# An antibody Fv against a cyanovirin-N domain

## The target surface

The binder covered a patch of strands, loops and a short helical stretch on a cyanovirin-N domain-containing protein from Nectriaceae. The patch combined exposed prolines and aromatic rings with both acidic and basic side chains. Every structure here was computed, and every statement about binding came from a prediction of the interface, not a measurement.

Target sequence: MAFSQSSRNVRLENHTLYADCLEEDNKTWHPTQMDLDRVLGNIDGSFQWGKKAFSKSARNIALEGDSVLKASLENEVGTYGPNQQVNLDEHIANINGELKPYKIN

Starting heavy-chain and light-chain variable domains: VH: EVQLVQSGAEVKKPGSSVKVSCKASGGTSTFYEMSWVRQAPGQGLEWMGGIFLNFWFTNYAQKFQGRVTITADESTSTAYMELSSLRSEDTAVYYCARIPLTSSDDADSWGQGTLVTVSS VL: NFMLTQPHSVSESPGKTVTISCTRSSGNIGFSYVYWYQQRPGSAPTTVIYRNNKRPSGVPDRFSGSIDSSSNSASLTISGLKTEDEADYYCQSDDSATYISVFGGGTKLTVL

Modelled complex:
Amino acid sequence: MAFSQSSRNVRLENHTLYADCLEEDNKTWHPTQMDLDRVLGNIDGSFQWGKKAFSKSARNIALEGDSVLKASLENEVGTYGPNQQVNLDEHIANINGELKPYKIN
Amino acid sequence: EVQLVQSGAEVKKPGSSVKVSCKASGGTSTFYEMSWVRQAPGQGLEWMGGIFLNFWFTNYAQKFQGRVTITADESTSTAYMELSSLRSEDTAVYYCARIPLTSSDDADSWGQGTLVTVSS
Amino acid sequence: NFMLTQPHSVSESPGKTVTISCTRSSGNIGFSYVYWYQQRPGSAPTTVIYRNNKRPSGVPDRFSGSIDSSSNSASLTISGLKTEDEADYYCQSDDSATYISVFGGGTKLTVL
């Protein structure tokens, strides 16, 4: 389930995603966070789910809207190309007020 | 209501490994964490690691990193904890605990505990 | 990477109220959930509070949990103390970013 549809105050600080996520009671917003370096890597200049530490070879890391992560990523020859992007709603869910990786396999 | 039944007590020699099983019966939740927690004689509870079912995440306390492996077999509703390179200080009762992430289940469930004694 | 600190022991008379603290050494306690467990001698733990302040079915409403962000702590409060409440109590929380979990050191509650 996409997290952005049930979360607010979504922001990125470095490689940590923060949000207030709605609990199952549909009235409590729980502050929570998730280290994206635990779930995203950089493979030859592209974001890759299920890999790690994308931020170590990334520049201009930013969040567009509530769910689109953008960065320029280092390729195999050591150069940085145009910004790549990945939609975090693909594999991050709000599970009862907490951000959790979801269906990364 | 979920019930957790663990494998029986074991006596192991230093340097060997132990694999404790935890079989779940009952329950309706599809989102939970299965945690492994140990308690040495006269001591408090110590979290060893956990696994989130249907996620790719297994997490281990740093103290046990490299010695502990937590797995699950969904077809048998059984989780496993294997601790290698056993030492005498690993003598403890080992618990599994099932912590629902959603409100659809009843209370958390704890296994009855498995005594592992490490002696020569 | 953090510790949860509980008092080693607390005591109080039947019918009275006791509060057991659980203080987090680093990180914001409000970014994760706190759980409380009761353990009687010779028994497995049982959950008395989950997700900061919720009671499992069968746990009396005289057990309550709370969070105090200013002191970075959680509290378990037991009112109307009964002798059967005499047990060890543990708090647990995690690092919400990494999901690594920690137990507090435990508190022995004596009902005098």
């Amino acid at each position: 389930m996409a997290f952005s549809q049930s979360s607010r105050n979504v922001r990125l600080e470095n490689h940590t995603l923060y949000a207030d996520c709605l609990e199952e009671d549909n009235k409590t917003w729980h502050p929570t966070q998730m280290d994206l370096d635990r779930v995203l890597g950089n493979i030859d200049g592209s974001f890759q789910w299920g890999k790690k530490a994308f931020s170590k070879s990334a520049r201009n890391i930013a969040l567009e809207g509530d769910s689109v992560l953008k960065a320029s990523l280092e390729n195999e020859v050591g150069t940085y190309g145009p910004n790549q992007q990945v939609n975090l709603d693909e594999h991050i869910a709000n599970i009862n007020g907490e951000l959790k990786p979801y269906k990364i396999n | 209501e979920v019930q957790l039944v663990q494998s029986g007590a074991e006596v192991k020699k230093p340097g060997s490994s132990v694999k404790v099983s935890c079989k779940a019966s009952g329950g309706t939740s599809t989102f939970y964490e299965m945690s492994w927690v140990r308690q040495a004689p006269g001591q408090g509870l110590e979290w060893m690691g956990g696994i989130f079912l249907n996620f790719w995440f297994t997490n281990y306390a740093q103290k046990f990193q490299g010695r502990v492996t937590i797995t699950a077999d969904e077809s048998t509703s059984t989780a496993y904890m294997e601790l290698s390179s056993l030492r005498s200080e690993d003598t403890a009762v080992y618990y599994c605990a099932r912590i629902p992430l959603t409100s659809s289940d009843d209370a958390d469930s704890w296994g009855q505990g498995t005594l592992v004694t490490v002696s020569s | 990477n953090f510790m949860l600190t509980q008092p080693h022991s607390v005591s109080e008379s039947p019918g009275k109220t006791v509060t057991i603290s659980c203080t987090r050494s680093s990180g914001n306690i409000g970014f994760s959930y706190v759980y409380w467990y009761q353990q009687r001698p010779g028994s497995a733990p049982t959950t008395v509070i989950y997700r900061n302040n919720k009671r499992p079915s069968g746990v009396p409403d005289r057990f309550s949990g709370s969070i105090d962000s200013s002191s970075n702590s959680a509290s378990l409060t037991i009112s109307g103390l009964k002798t059967e409440d005499e047990a060890d109590y543990y708090c647990q929380s995690d690092d919400s970013a990494t999901y690594i979990s920690v137990f507090g050191g435990g508190t022995k509650l004596t009902v005098l």

Residues were numbered sequentially along each chain, not by an antibody scheme.

In the starting model, light-chain F31 lay against target strand residues Y18, P31, T32 and Q33, while light-chain Y33 reached the target's acidic E23 and E98. Heavy-chain phenylalanines covered target K100, P101 and Y102, and CDR-H3 met target E24. Each new design was made from, and compared with, the best so far, called the working design.

## The light-chain loops and the target strands

Carrying heavy-chain F31Y and light-chain F31E, design 1 formed a predicted interaction far weaker than that of the starting design. The original rings had rested on target Y102 and on the strands around target P31, respectively. The variant could not be placed reliably. A carboxylate would plausibly suit the strands' nonpolar surfaces poorly, but neither edit was tested alone.

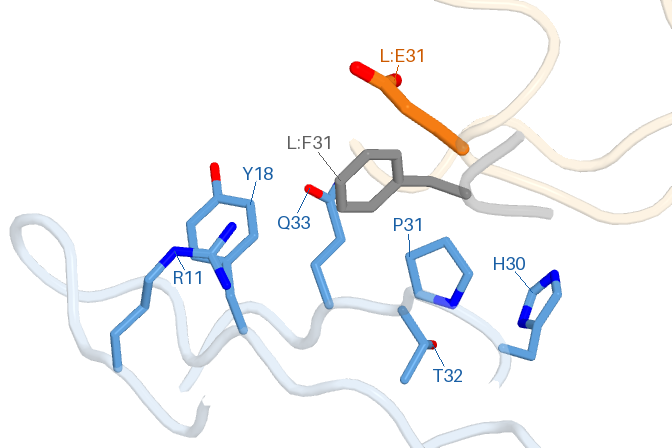
Light-chain F31E is overlaid on the earlier pose near target Y18, P31 and Q33, with the old side chain gray, the new one orange and target residues blue. The close-ups each come from a single predicted structure, whose polar contacts are dashed; the description keeps to bonds found in a majority of the models.

Introduced in design 2, light-chain A97R gave a predicted affinity that was severely compromised. This CDR-L3 alanine had fitted against target Q33, and no dependable binding geometry emerged with arginine. The site may have lacked room for a long, charged side chain.

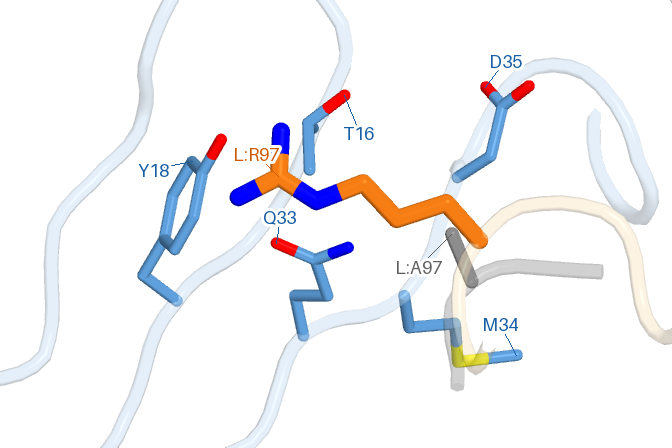
Light-chain A97R is overlaid on the earlier pose near target Q33, M34 and D35.

Design 3 combined heavy-chain T102D with light-chain F31V; predicted binding was greatly diminished. The threonine had touched target E24 and the phenylalanine had covered the strands, but the new arrangement was uncertain. Repulsion between aspartate and target E24, loss of the ring, or both could have contributed. The starting design remained the working design.

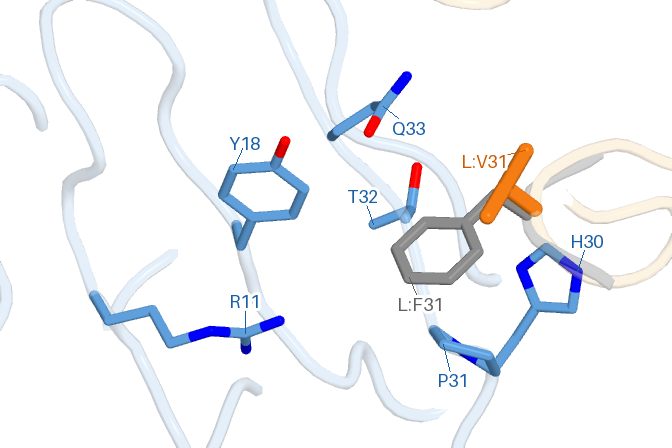
Light-chain F31V is overlaid on the earlier pose near target Y18, P31 and Q33.

## The acidic patch and its surroundings

Our model estimated that light-chain Y33F, in design 4, boosted binding. The CDR-L1 tyrosine had hydrogen-bonded to target E23 and the backbone of target N96. Phenylalanine gave up those bonds but still lay against target H30 and E98. A hydroxyl must shed water to enter an interface, and here its bonds perhaps did not repay that cost. This became the working design.

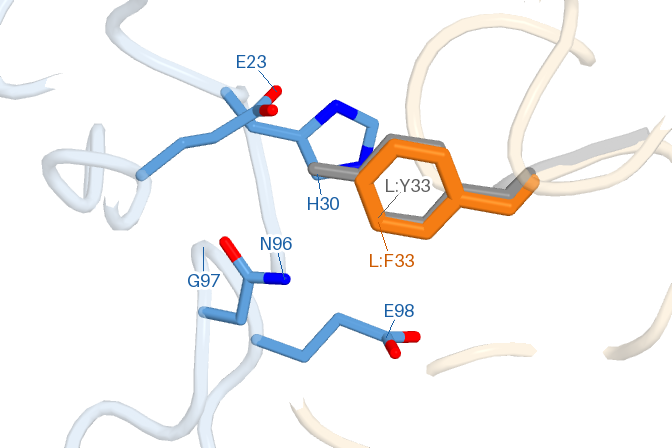
Light-chain Y33F is shown with target E23, H30, N96 and E98.

The computed binding call for design 5, heavy-chain S29A with T58E, was a gain. Position 29 in CDR-H1 had no lasting target contact before or after, and position 58 in CDR-H2 only grazed target R38 in either form. Elsewhere, the heavy-chain L101 backbone gained a hydrogen bond to target N96, heavy-chain T102 settled against target E24, and light-chain T98 met target R38. The edited residues' own contacts did not explain the gain. Both edits were carried forward.

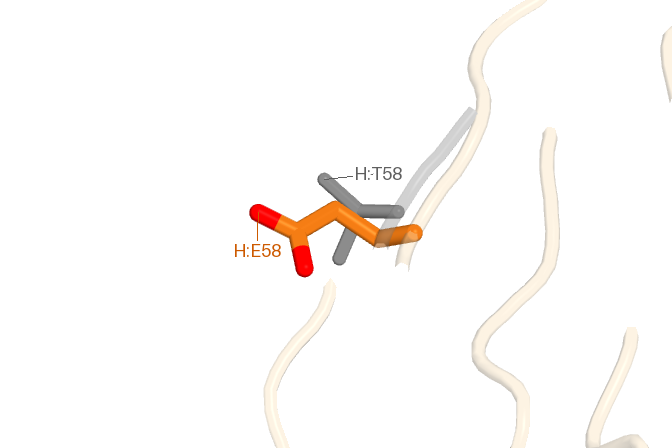
Heavy-chain T58E is shown with no target residue near enough to draw.

In terms of predicted binding, light-chain F31T made design 6 inferior to the working design. Phenylalanine had spread across target Y18 and P31 through Q33, whereas threonine only skimmed target H30 through Q33. In this background, the lost packing was the likely cost.

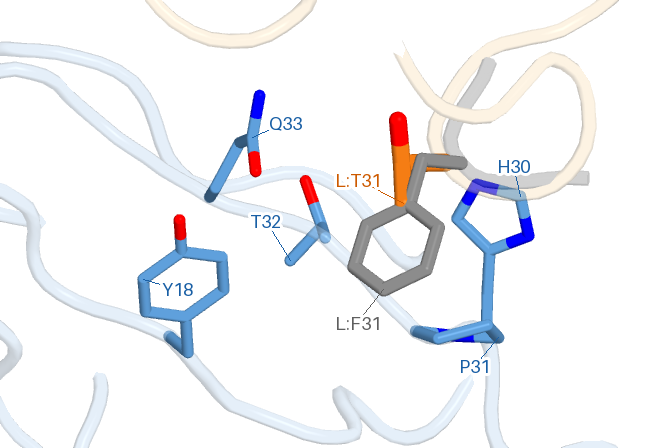
Light-chain F31T is shown with target Y18, H30, P31, T32 and Q33.

Carrying light-chain F33Y and S96Y, design 7 formed a modelled interaction far weaker than that of the working design. The restored tyrosine regained its hydrogen bonds to target E23 and N96, and position 96 in CDR-L3 traded a hydrogen bond to target Q33 for one to target E98. Heavy-chain L101 and light-chain T98 lost the contacts gained in design 5. The reversal at position 33 probably contributed, though its share was not separable. Added hydrogen bonds did not ensure a better prediction.

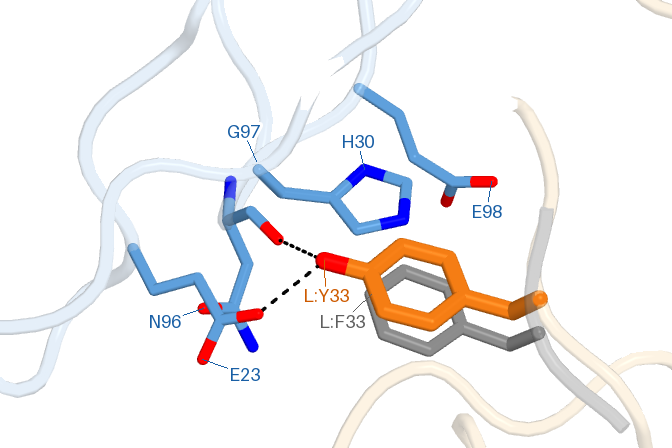
Light-chain F33Y is shown with target E23, H30, N96 and E98.

## The heavy-chain loops and their light-chain neighbours

Introduced in design 8, heavy-chain F57L left predicted affinity roughly conserved. Leucine rested on target P101 as phenylalanine had, suggesting that this CDR-H2 contact needed nonpolar surface but not necessarily a ring. Heavy-chain T102 lost its packing against target E24. The edit was not adopted.

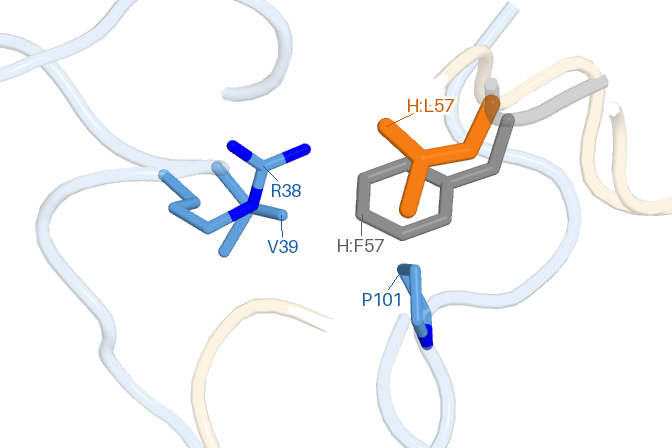
Heavy-chain F57L is shown with target R38, V39 and P101.

Design 9 paired light-chain F31R with light-chain A97Q; predicted binding was sharply diminished. Both original residues had touched target Q33, and the alanine had also formed a backbone-to-backbone hydrogen bond with target D35. No trustworthy pose was obtained. Long polar side chains may have fitted this close approach poorly, but neither could be singled out.

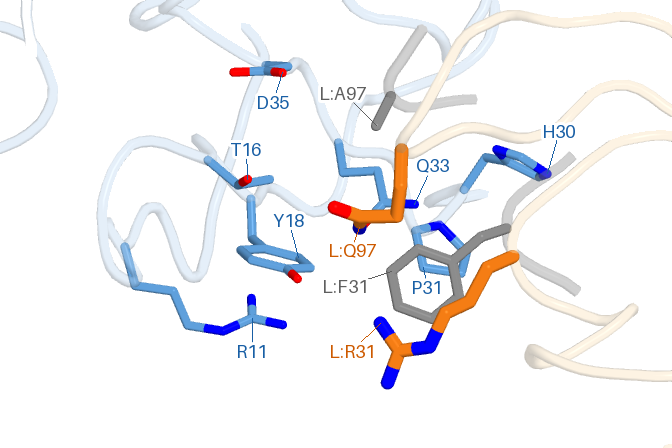
Light-chain F31R and A97Q are overlaid on the earlier pose near target Y18, P31, Q33 and D35.

Our model estimated that heavy-chain L101N with light-chain T98Y, in design 10, diminished binding. Position 101 in CDR-H3 lost its backbone hydrogen bond to target N96, and the tyrosine only brushed target R38, where threonine had packed. Heavy-chain T102 and S103 also lost contacts with target E24. CDR-H3 appeared to have loosened, and a new salt bridge from heavy-chain E33 to target K100 evidently did not compensate.

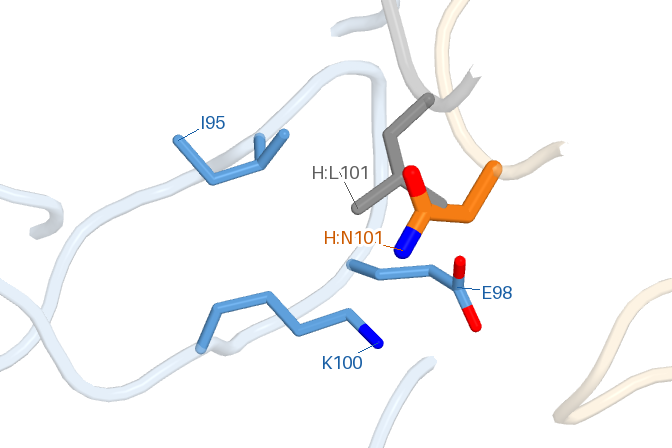
Heavy-chain L101N is shown with target I95, E98 and K100.

The computed binding call for design 11, heavy-chain S103D with light-chain F31L, was a large loss. Serine had hydrogen-bonded to target E24; aspartate bonded to target N96 instead and brought its negative charge close to target E23. Leucine retained only target P31 from the ring's footprint. Repulsion and reduced packing were both plausible causes. Design 5 remained the working design.

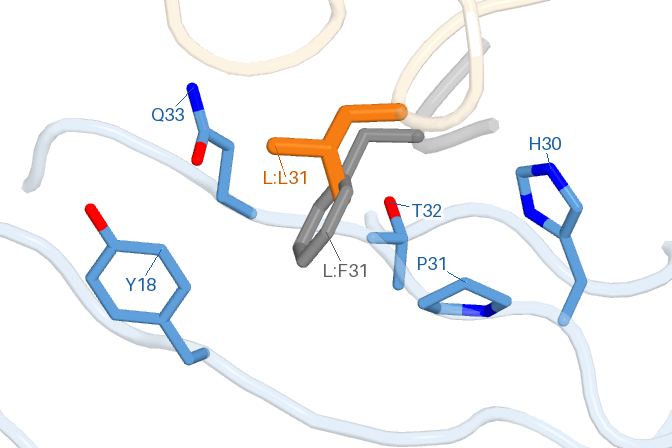
Light-chain F31L is shown with target Y18, P31, T32 and Q33.

## CDR-L1 and CDR-H2

In terms of predicted binding, heavy-chain F57L with light-chain F33R made design 12 superior to the working design. Arginine kept the packing against target H30 and E98, and added salt bridges to target E23 and E98 and hydrogen bonds to target H30 and the N96 backbone. Leucine touched target K100 as well as P101. Because F57L alone had changed little, the arginine's match to the acidic patch was the likelier source of the gain, though the edits may have cooperated.

The wider interface also shifted. Heavy-chain W56 gained packing against target W49 and G50, and heavy-chain N54 formed a backbone hydrogen bond with target K103, while light-chain R51 lost its salt bridge to target E23. Both edits entered the working design.

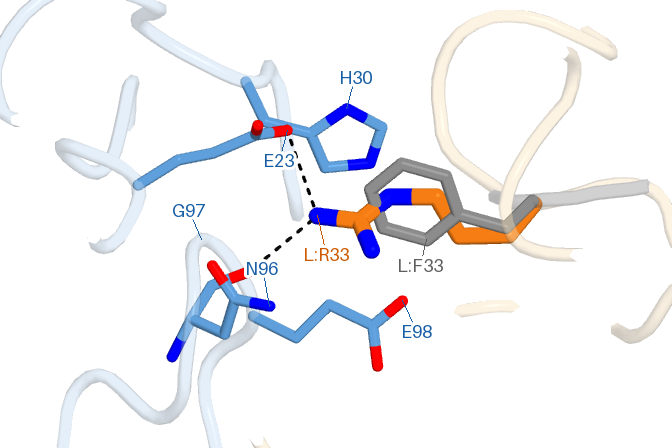
Light-chain F33R is shown with target E23, H30, N96 and E98.

Carrying light-chain F31I and R33L, design 13 formed a predicted interaction far weaker than that of the new working design. Isoleucine reached only target P31 and Q33. Leucine still touched target E98 but could supply none of arginine's salt bridges or side-chain hydrogen bonds. Losing charge pairing probably mattered, although packing on the strands shrank at the same time.

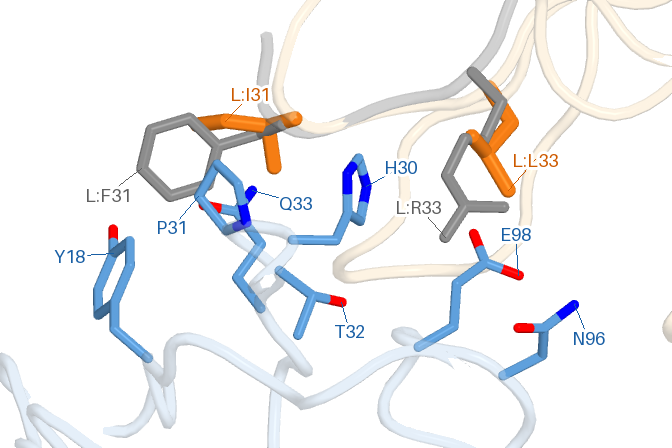
Light-chain F31I and R33L are shown with target Y18, H30, P31, Q33 and E98.

Introduced in design 14, heavy-chain W56Y gave a computed affinity that was severely compromised. The CDR-H2 tryptophan had nestled against target W49, G50, H91 and P101 through K103, with a backbone hydrogen bond to target P101. Tyrosine held no stable contact, and heavy-chain L57 and L101 lost their packing against target K100. The broad indole ring apparently anchored this region in a way the smaller phenol could not.

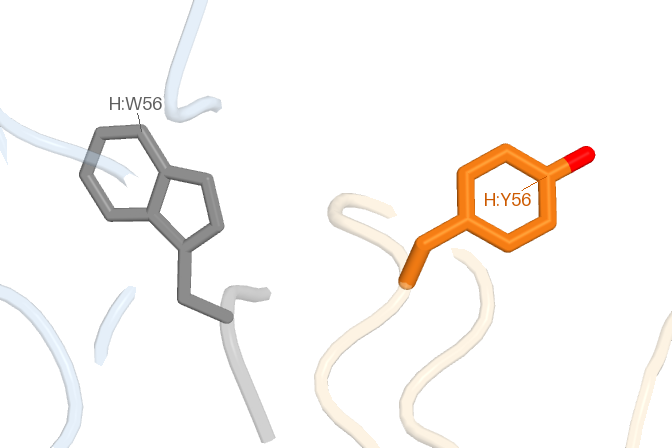
Heavy-chain W56Y is shown with the old binder overlaid on the new pose and no target residue near enough to draw.

## CDR-L1 and CDR-L3 around target Q33

Design 15 combined light-chain F31T and A97S; predicted binding was approximately preserved. Threonine made only glancing contact with target H30 and P31, serine lay against target Q33 as alanine had, and light-chain S96 lost its hydrogen bond to that glutamine. F31T had been costly in design 6, so either the accompanying serine or the interface acquired in design 12 may have cushioned it. Neither edit was kept.

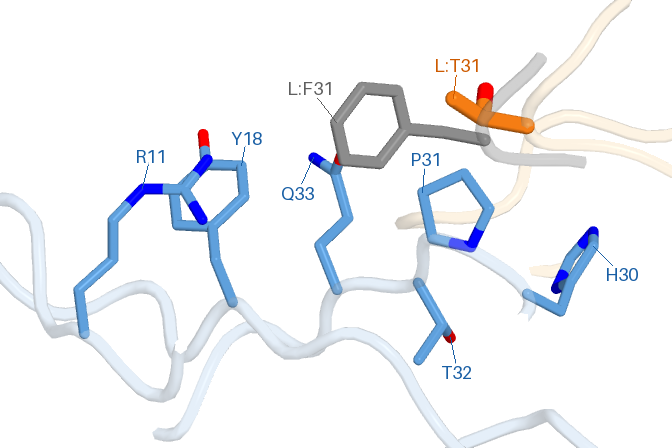
Light-chain F31T is shown with target Y18, H30, P31 and Q33.

Our model estimated that light-chain F31T with S96G, in design 16, did not appreciably change binding. Threonine packed only against target P31, glycine gave up serine's hydrogen bond to target Q33, and light-chain R33 lost its hydrogen bond to target H30. Tolerance of F31T beside a different partner edit suggested that the working design had become less dependent on that ring. These edits were not kept either.

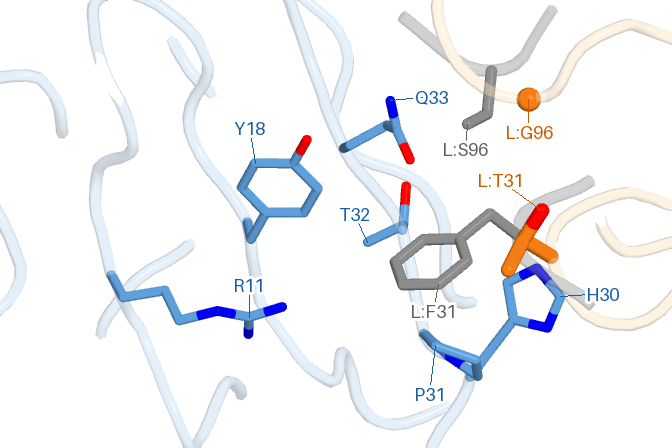
Light-chain F31T and S96G are shown with target Y18, H30, P31 and Q33.

## The whole interface

Design 12 was the best overall, with a confidently modelled interface and predicted binding far better than at the start. It carried heavy-chain S29A, F57L and T58E, plus light-chain Y33R, reached by way of phenylalanine.

Final sequences: VH: EVQLVQSGAEVKKPGSSVKVSCKASGGTATFYEMSWVRQAPGQGLEWMGGIFLNFWLENYAQKFQGRVTITADESTSTAYMELSSLRSEDTAVYYCARIPLTSSDDADSWGQGTLVTVSS VL: NFMLTQPHSVSESPGKTVTISCTRSSGNIGFSRVYWYQQRPGSAPTTVIYRNNKRPSGVPDRFSGSIDSSSNSASLTISGLKTEDEADYYCQSDDSATYISVFGGGTKLTVL

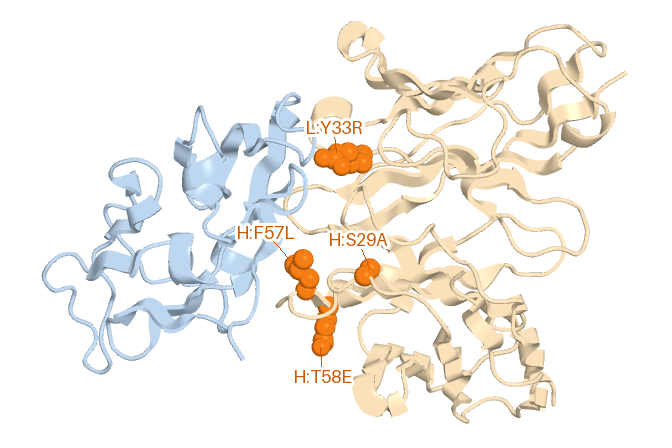
The final complex is shown with the target pale blue, the binder pale orange and the side chains that differ from the start as orange spheres.

The predictions favored a binder that combined nonpolar packing with charge pairing. On the heavy chain, this meant tryptophan at position 56, supported by F52, F55 and either leucine or phenylalanine at 57 along target K100 through K103. On the light chain, it meant arginine at position 33, facing target E23 and E98. Phenylalanine was the safest choice at light-chain 31, although threonine was tolerated in the later paired edits, and light-chain 97 fared best when small, as alanine or serine.

The predictions disfavored tyrosine at heavy-chain 56 and arginine at light-chain 97. With less certainty, because the edits came in pairs, they also argued against charged residues at light-chain 31, leucine at light-chain 33, and acidic residues at heavy-chain 102 or 103, where neutral threonine and serine suited the approach to target E24.